# Side-chain swaps in a nanobody against a DUF1203 protein

The starting design was a 118-residue nanobody, modelled with its CDR2 lying along a strand of a DUF1203 domain-containing protein from Gammaproteobacteria. All structures and binding effects described here came from calculation rather than experiment.

Target sequence: MQAYDAVDQIPESMRICLLSLRAFTDDGMMLNADVVDGIAIEPVVTRMFADSEISYIHVHNAKQGCYSGRIDRA

Starting nanobody: QVQLVETGGGLVQAGGSLRLSCATSGFISDDDTLGWYRQAPGKERELVASIISGRYIFYADSVKGRFTISRDNAKNTISLEMNSLKPDDTAVYYCNIRSYTRGYTENWGQGTQVTVSS

Folding the sequences together gives this model.
Amino acid sequence: MQAYDAVDQIPESMRICLLSLRAFTDDGMMLNADVVDGIAIEPVVTRMFADSEISYIHVHNAKQGCYSGRIDRA
Amino acid sequence: QVQLVETGGGLVQAGGSLRLSCATSGFISDDDTLGWYRQAPGKERELVASIISGRYIFYADSVKGRFTISRDNAKNTISLEMNSLKPDDTAVYYCNIRSYTRGYTENWGQGTQVTVSS
């Protein structure tokens, strides 16, 4: 049943990953930052890249660094 | 509901290459987020590469420059090209699709083993 199953659709990796996003210009100036639950990353990344000055986003796990990486425009 | 099946894993020498494929059984929206995760024994599952909302590409620092994620719309597949493999890349690799089209959903494959020997 959907109502009582809302939490069942959240994967384990998303429930344990709180992500730090830092958005940079192409010359390395940080213009924006946020900490987001992994389930909410898509709208936040989209909102950050709506600023045309943002070139890339660095991602770090805010809780313990289970992964880190970089998001670029495709 | 989308079903995912990973193939292409195996045993390979360090420095070698593998190409993983994820066959999908249903429609994938252009705005879906596609990803490859991996999990080594005793470690937490980590995101390796992703096409986020069809517009942005994520690579973990540990694989950037060596791995390439791609999507083939004609074949309804998601691929991970893995070059310059290292023993530290040894893990079970999982394909993942996240969609927000009609509320949040997430689908995972069963995984494929990649073993890189020194």

Residues are numbered sequentially along each chain, without an antibody numbering scheme. The nanobody's Arg55, Ile57, Tyr59 and Asp61 formed backbone hydrogen bonds with the target's Ala74, Asp72, Arg70 and Ser68, respectively, as paired strands do. Between them, the nanobody's Tyr56 and Phe58 rested on largely nonpolar surface. Its Thr33, Arg98 and Tyr100 converged on Glu42 in a target helix. Each mutant was compared with the best design so far, called the working design.

## Histidine for Thr33, glutamine for Phe58

Histidine in place of Thr33, with glutamine in place of Phe58, was predicted to diminish binding sharply. No reliable complex emerged. The threonine had hydrogen-bonded to the target's Glu42, while the phenylalanine had covered its Val59, Tyr67, Gly69 and Ile71. Histidine may have crowded the first site, or polar glutamine may have suited the second poorly.

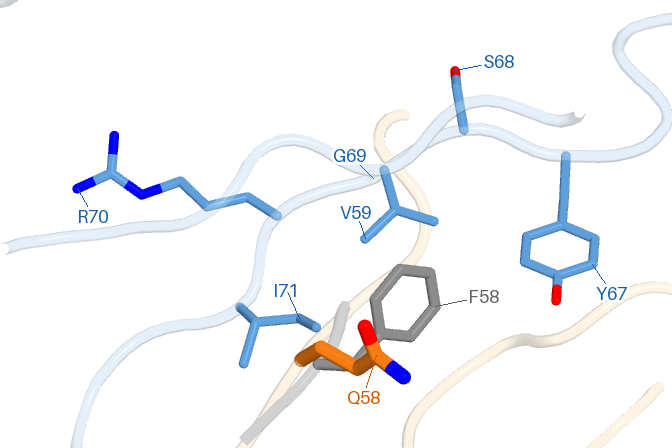
Glutamine in place of Phe58, laid onto the earlier pose near the target's Val59, Tyr67 and Ile71, with the old side chain gray, the new one orange and target residues blue. Here and below, any dashes link polar atoms that lie close in one sampled model; a bond that most other predictions lack is treated as absent in the text.

## Tryptophan for Arg55, methionine for Tyr104

With tryptophan in place of Arg55 and methionine in place of Tyr104, computed binding went down steeply. The model could not settle on an arrangement. Arg55 had bonded through its backbone to the target's Ala74, and Tyr104 in CDR3 had touched the target's Ile39. Both replacements could in principle make such contacts, so the cause was unclear.

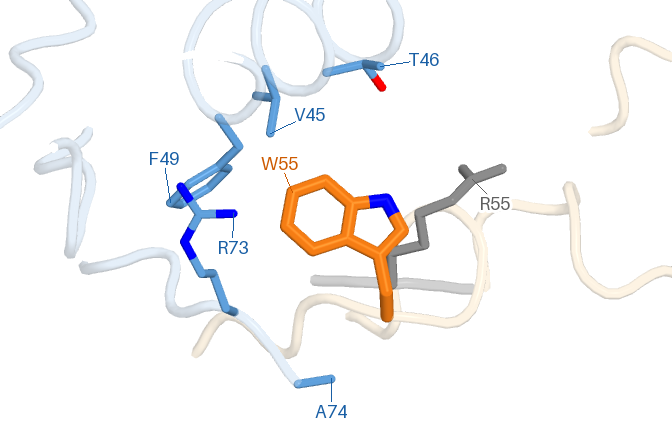
Tryptophan in place of Arg55, laid onto the earlier pose near the target's Phe49, Arg73 and Ala74.

## Lysine for Ile52

The mutant with lysine in place of Ile52 was predicted to bind much worse. It had no dependable placement. The isoleucine, in CDR2, had sat against the target's Glu42 and Ile71. Although lysine might pair with the glutamate, bringing a charge against nonpolar Ile71 probably cost more than it returned.

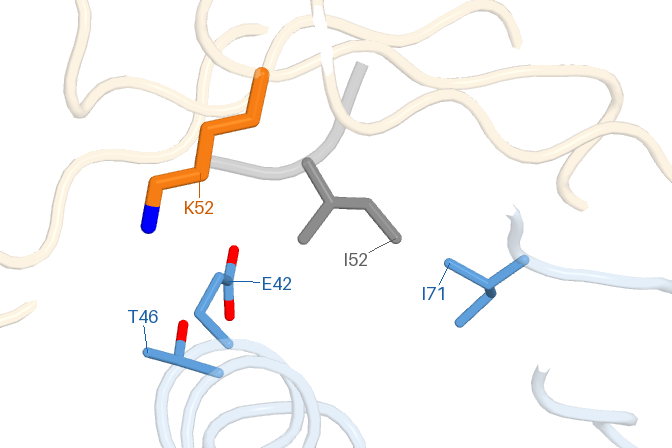
Lysine in place of Ile52, laid onto the earlier pose beside the target's Glu42 and Ile71.

## Glutamine for Ser53

Glutamine in place of Ser53 was expected to leave affinity about the same. The serine had only grazed the target's Glu42 and Thr46. The longer glutamine lay against Glu42, but the nanobody's Ile52 lost its own contact there, perhaps cancelling the gain. The working design kept serine.

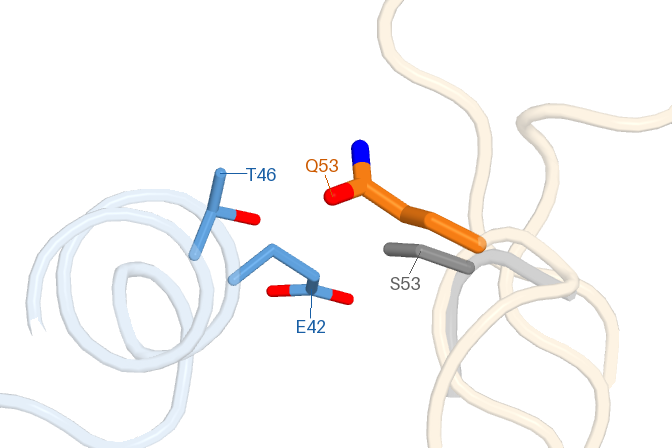
Glutamine in place of Ser53, near the target's Glu42 and Thr46.

## Leucine for Phe58, valine for Thr105

Leucine in place of Phe58, together with valine in place of Thr105, was predicted to boost binding. Of the phenylalanine's target partners, leucine retained only Ile71, but the nanobody's framework gained contacts. Leu47 made a backbone hydrogen bond to the target's Tyr67, Ala60 met the same tyrosine, and Asp61 met the target's Gly69.

A smaller hydrophobic side chain may have let the framework settle closer. Position 105 had no steady target contact before or after, though the credit could not be divided between the swaps. Both entered the working design.

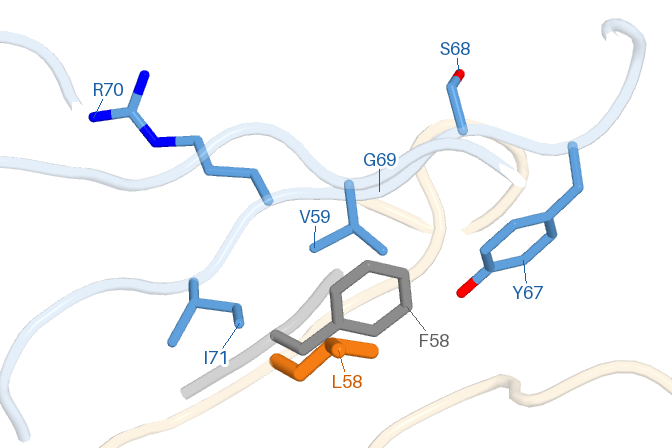
Leucine in place of Phe58, among the target's Val59, Tyr67, Gly69 and Ile71.

## Proline for Ile52

Proline in place of Ile52 was expected to reduce affinity greatly. The mutant lacked a credible docked structure. Proline restricts the backbone and has no amide hydrogen, so it may have distorted CDR2 as well as giving up isoleucine's reach toward the target's Glu42 and Ile71.

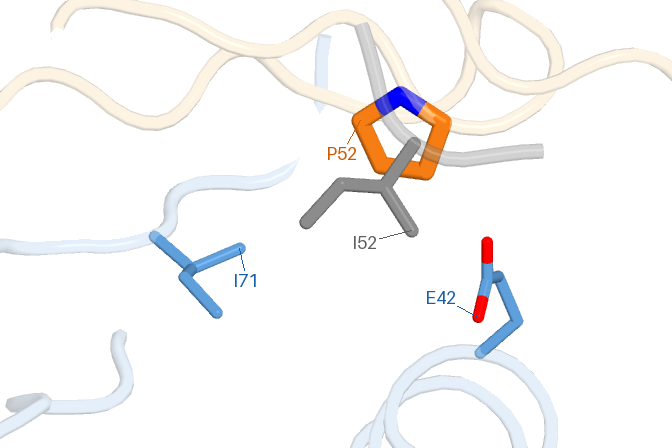
Proline in place of Ile52, laid onto the earlier pose beside the target's Glu42 and Ile71.

## Threonine for Arg55

With threonine in place of Arg55, the nanobody was predicted to bind far worse. Its position on the target became uncertain. Arginine's backbone bond to the target's Ala74 did not explain this, since threonine has the same backbone groups. A side chain branched so near the backbone may have disfavored the loop's shape.

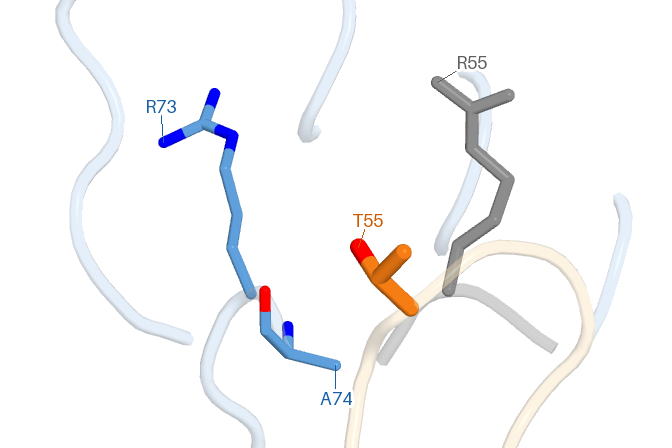
Threonine in place of Arg55, laid onto the earlier pose near the target's Arg73 and Ala74.

## Valine for Ile52, threonine for Ile57

Valine in place of Ile52 and threonine in place of Ile57 sent computed binding down sharply. No trustworthy complex resulted. Ile52 had touched the target's Glu42 and Ile71, while Ile57 had bonded through its backbone to the target's Asp72 and leaned on Ala74. Both swaps preserved branching but trimmed nonpolar surface, and either could have loosened the fit.

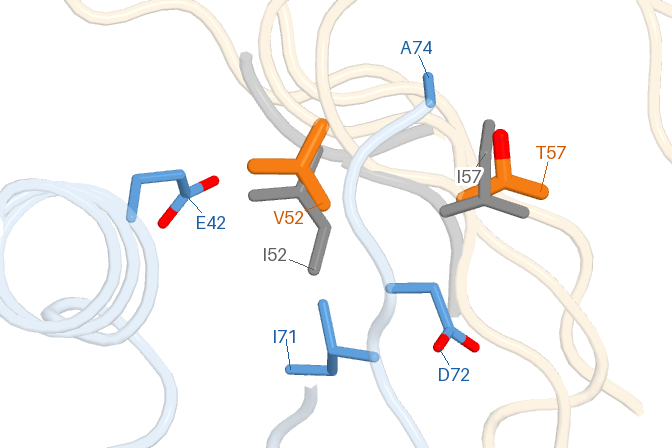
Valine in place of Ile52 and threonine in place of Ile57, laid onto the earlier pose by the target's Glu42, Ile71, Asp72 and Ala74.

## Aspartate for Leu58

Aspartate in place of Leu58 was predicted to diminish binding severely. The model found no convincing fit. Aspartate resembles leucine in outline, but it would have set a water-seeking carboxylate where leucine had met the target's Ile71. Hydrophobic character seemed to matter here as well as size.

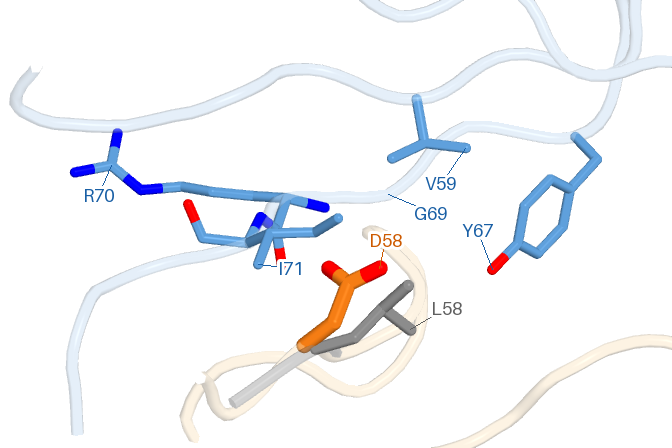
Aspartate in place of Leu58, laid onto the earlier pose near the target's Val59, Tyr67 and Ile71.

## Histidine for Ile52

Histidine in place of Ile52 was expected to reduce affinity by a wide margin. Docking was unreliable. A flat, polar ring was presumably a poor match for the space by the target's Glu42 and Ile71. Together with the lysine and proline mutants, this suggested a need for both aliphatic character and the right shape.

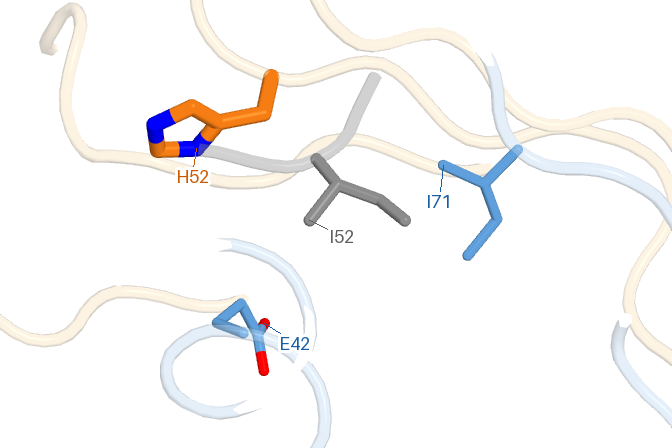
Histidine in place of Ile52, laid onto the earlier pose beside the target's Glu42 and Ile71.

## Arginine for Ser53, aspartate for Glu106

Arginine in place of Ser53, with aspartate in place of Glu106, left computed binding essentially unchanged. Where serine had only brushed the target's Glu42, arginine lay against it and hydrogen-bonded to the target's Thr46. Neither acid at nanobody position 106 held a steady target contact. The added contacts brought no net predicted benefit, and neither swap was kept.

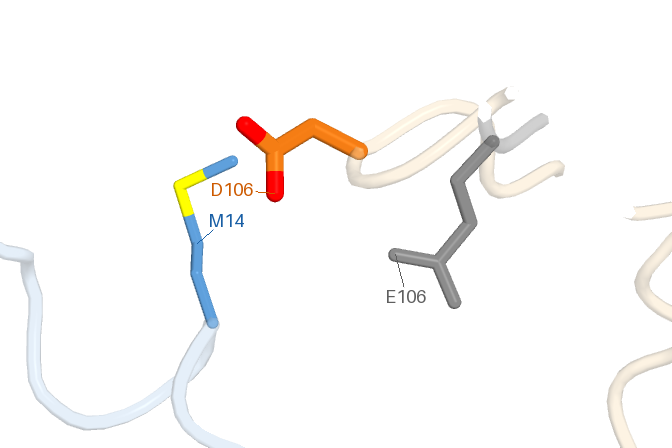
Aspartate in place of Glu106 near the target's Met14, with the old nanobody laid onto the new pose.

## Aspartate for Tyr56

The mutant with aspartate in place of Tyr56 was predicted to bind much worse. It could not be placed with confidence. The tyrosine had spanned Val45, Thr46 and Phe49 on the target's helix and Arg73 on its strand. Short, charged aspartate could hardly cover that surface, even with an arginine nearby.

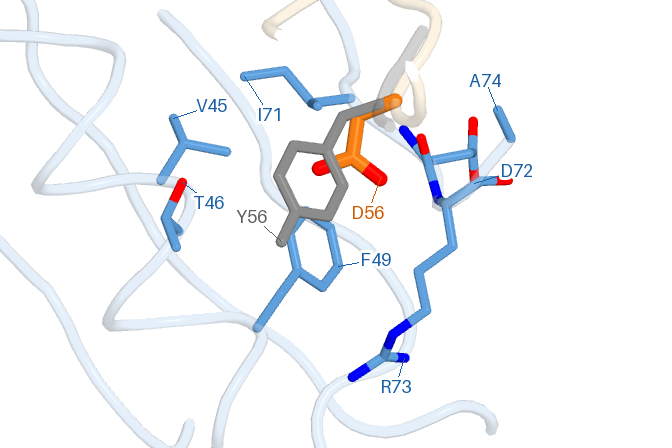
Aspartate in place of Tyr56, laid onto the earlier pose near the target's Val45, Thr46, Phe49 and Arg73.

## Glutamate for Tyr56, tryptophan for Leu58

Computed binding went down drastically with glutamate in place of Tyr56 and tryptophan in place of Leu58. No well-defined complex remained. Glutamate removed the ring from the target's Val45 and Phe49, while tryptophan added considerable bulk where leucine had met the target's Ile71. Either change might have been enough.

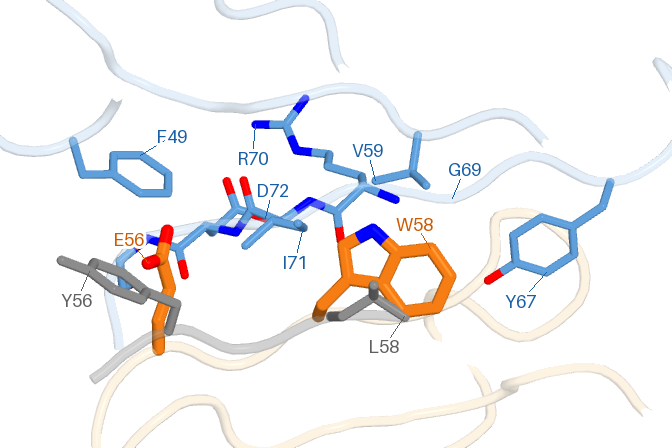
Glutamate in place of Tyr56 and tryptophan in place of Leu58, laid onto the earlier pose near the target's Phe49, Tyr67, Ile71 and Arg73.

## Phenylalanine for Arg98

Phenylalanine in place of Arg98 was expected to enhance affinity. The arginine, in CDR3, had formed a salt bridge with the target's Glu42 and hydrogen bonds to the backbone of its Gly38 and Ile39. Phenylalanine instead nestled against the target's Arg15, Ile39 and Glu42, and the nanobody shifted. Its Tyr37 now touched the target's Ser13 and hydrogen-bonded to the backbone of Met14.

There were costs: the nanobody's Ile52 left the target's Glu42, and its Glu44 approached the like-charged Glu12 of the target. Salt bridges must compete with water, however, so burying a ring may have been worth more. The swap joined the working design.

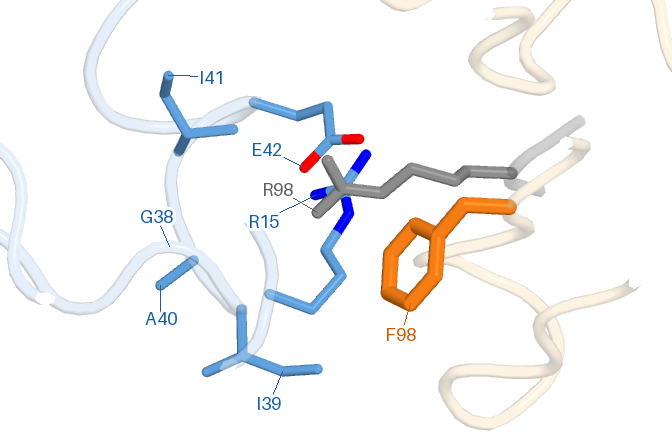
Phenylalanine in place of Arg98, among the target's Arg15, Ile39 and Glu42.

## Valine for Tyr56

Valine in place of Tyr56 was predicted to diminish binding greatly. The model offered no reliable orientation. Valine is hydrophobic but was probably too short to span the target's Val45, Thr46, Phe49 and Arg73. Like the acids tried here, it lacked tyrosine's broad aromatic face.

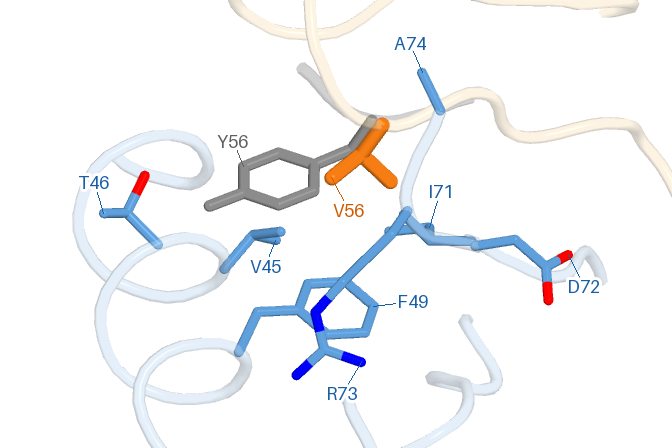
Valine in place of Tyr56, laid onto the earlier pose near the target's Val45, Thr46, Phe49 and Arg73.

## Tryptophan for Phe98

With tryptophan in place of Phe98, the nanobody was predicted to bind worse. The larger ring kept the target's Ile39 but exchanged Arg15 and Glu42 for Tyr4, and the pose moved. The nanobody's Ile52 and Ser53 gained contact with the target's Glu42, but Thr33 lost its hydrogen bond there. Its Tyr37 left the target's Ser13 and Met14 for Ile16. Tryptophan was apparently too large for the arrangement phenylalanine allowed, and phenylalanine stayed.

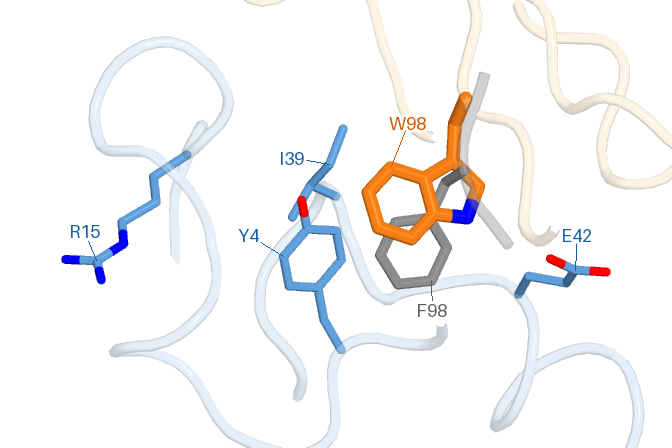
Tryptophan in place of Phe98, with the target's Tyr4, Arg15, Ile39 and Glu42.

## Threonine for Arg55, alongside Phe98

Threonine in place of Arg55, now in the design carrying Phe98, was again predicted to bind far worse. No dependable complex formed. By this stage arginine also hydrogen-bonded to the target's Thr46, besides its backbone bond to Ala74. Because threonine had fared as badly before that extra bond appeared, loop shape remained a plausible explanation.

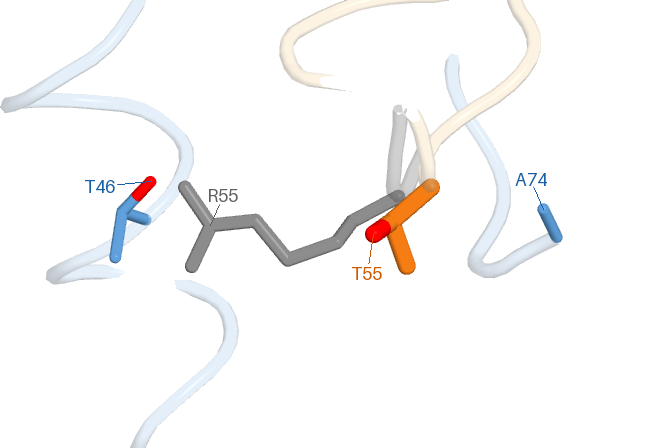
Threonine in place of Arg55, laid onto the earlier pose near the target's Thr46 and Ala74.

## Serine for Tyr104

Serine in place of Tyr104 was expected to make little difference to affinity. It gave up tyrosine's contact with the target's Ile39 and made no steady one of its own. Elsewhere, the nanobody's Arg55 lost its bond to the target's Thr46, and its Tyr100 left the target's Pro43. In exchange, its Ile52 and Glu106 met the target's Glu42 and Arg15, respectively. Tyr104 thus seemed dispensable, though it stayed in the working design.

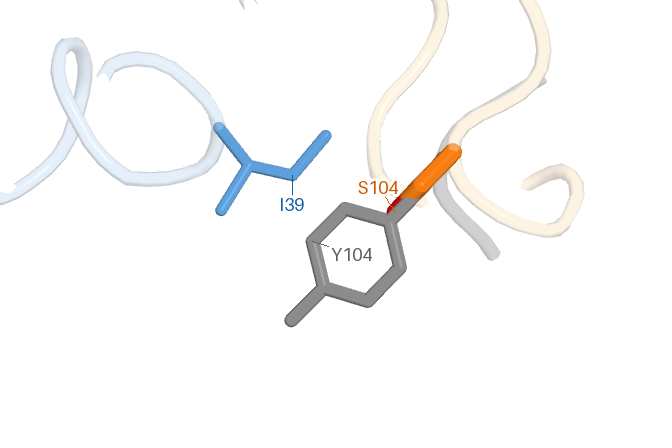
Serine in place of Tyr104, near the target's Ile39.

## Glutamine for Ser53, alongside Leu58 and Phe98

Glutamine in place of Ser53 was predicted to boost binding in this setting. It again turned serine's glancing contact with the target's Glu42 into a firm one, and the nanobody's Tyr100 gained contact with the target's Ala40. This time the nanobody's Ile52 had already left Glu42, which may explain why a previously neutral swap helped. Glutamine was carried forward.

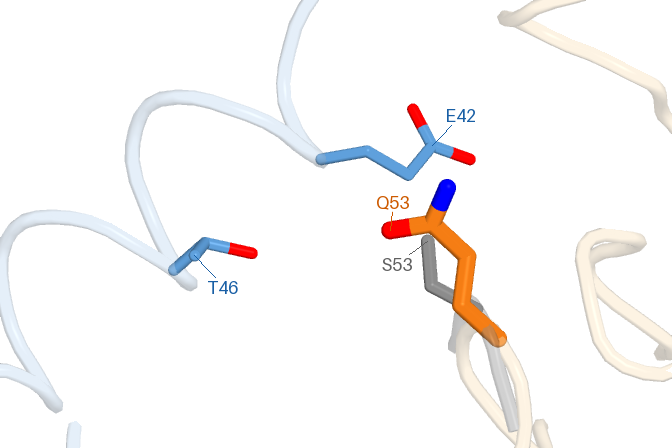
Glutamine in place of Ser53, beside the target's Glu42 and Thr46.

## The resulting design and what the target favors

The best design carried Gln53, Leu58, Phe98 and Val105. It was predicted to bind far better than the starting nanobody, with a confidently modelled interface.

Final nanobody: QVQLVETGGGLVQAGGSLRLSCATSGFISDDDTLGWYRQAPGKERELVASIIQGRYILYADSVKGRFTISRDNAKNTISLEMNSLKPDDTAVYYCNIFSYTRGYVENWGQGTQVTVSS

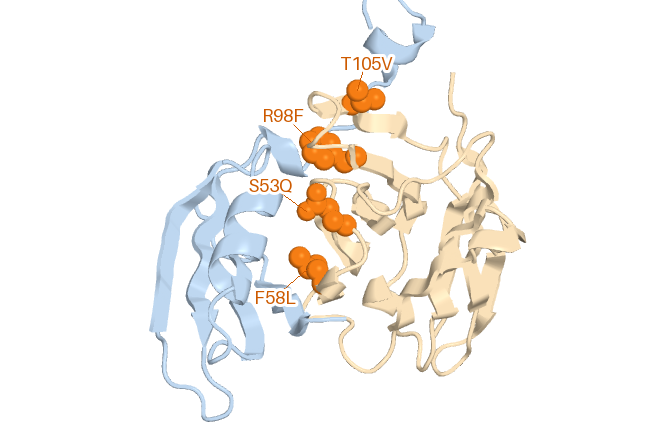
The whole final complex, with the target pale blue, the nanobody pale orange and side chains that differ from the start as orange spheres.

The predictions favored a binder that paired its backbone with the target from Ser68 to Ala74 and supported that pairing with well-fitted nonpolar side chains. On the nanobody, this meant isoleucine at 52 and leucine at 58 against the target's Ile71, and tyrosine at 56 across the target's Val45, Thr46 and Phe49. Arginine was preferred to threonine at nanobody position 55, for reasons the contacts did not settle.

Around the target's Ile39 and Glu42, the predictions favored phenylalanine at nanobody position 98 over both a salt-bridging arginine and a bulkier tryptophan. Glutamine at 53 helped only after the other retained swaps were in place, while position 104 tolerated a much smaller side chain. The changes to avoid were charge at nanobody positions 52, 56 or 58, proline or histidine at 52, and loss of the aromatic ring at 56.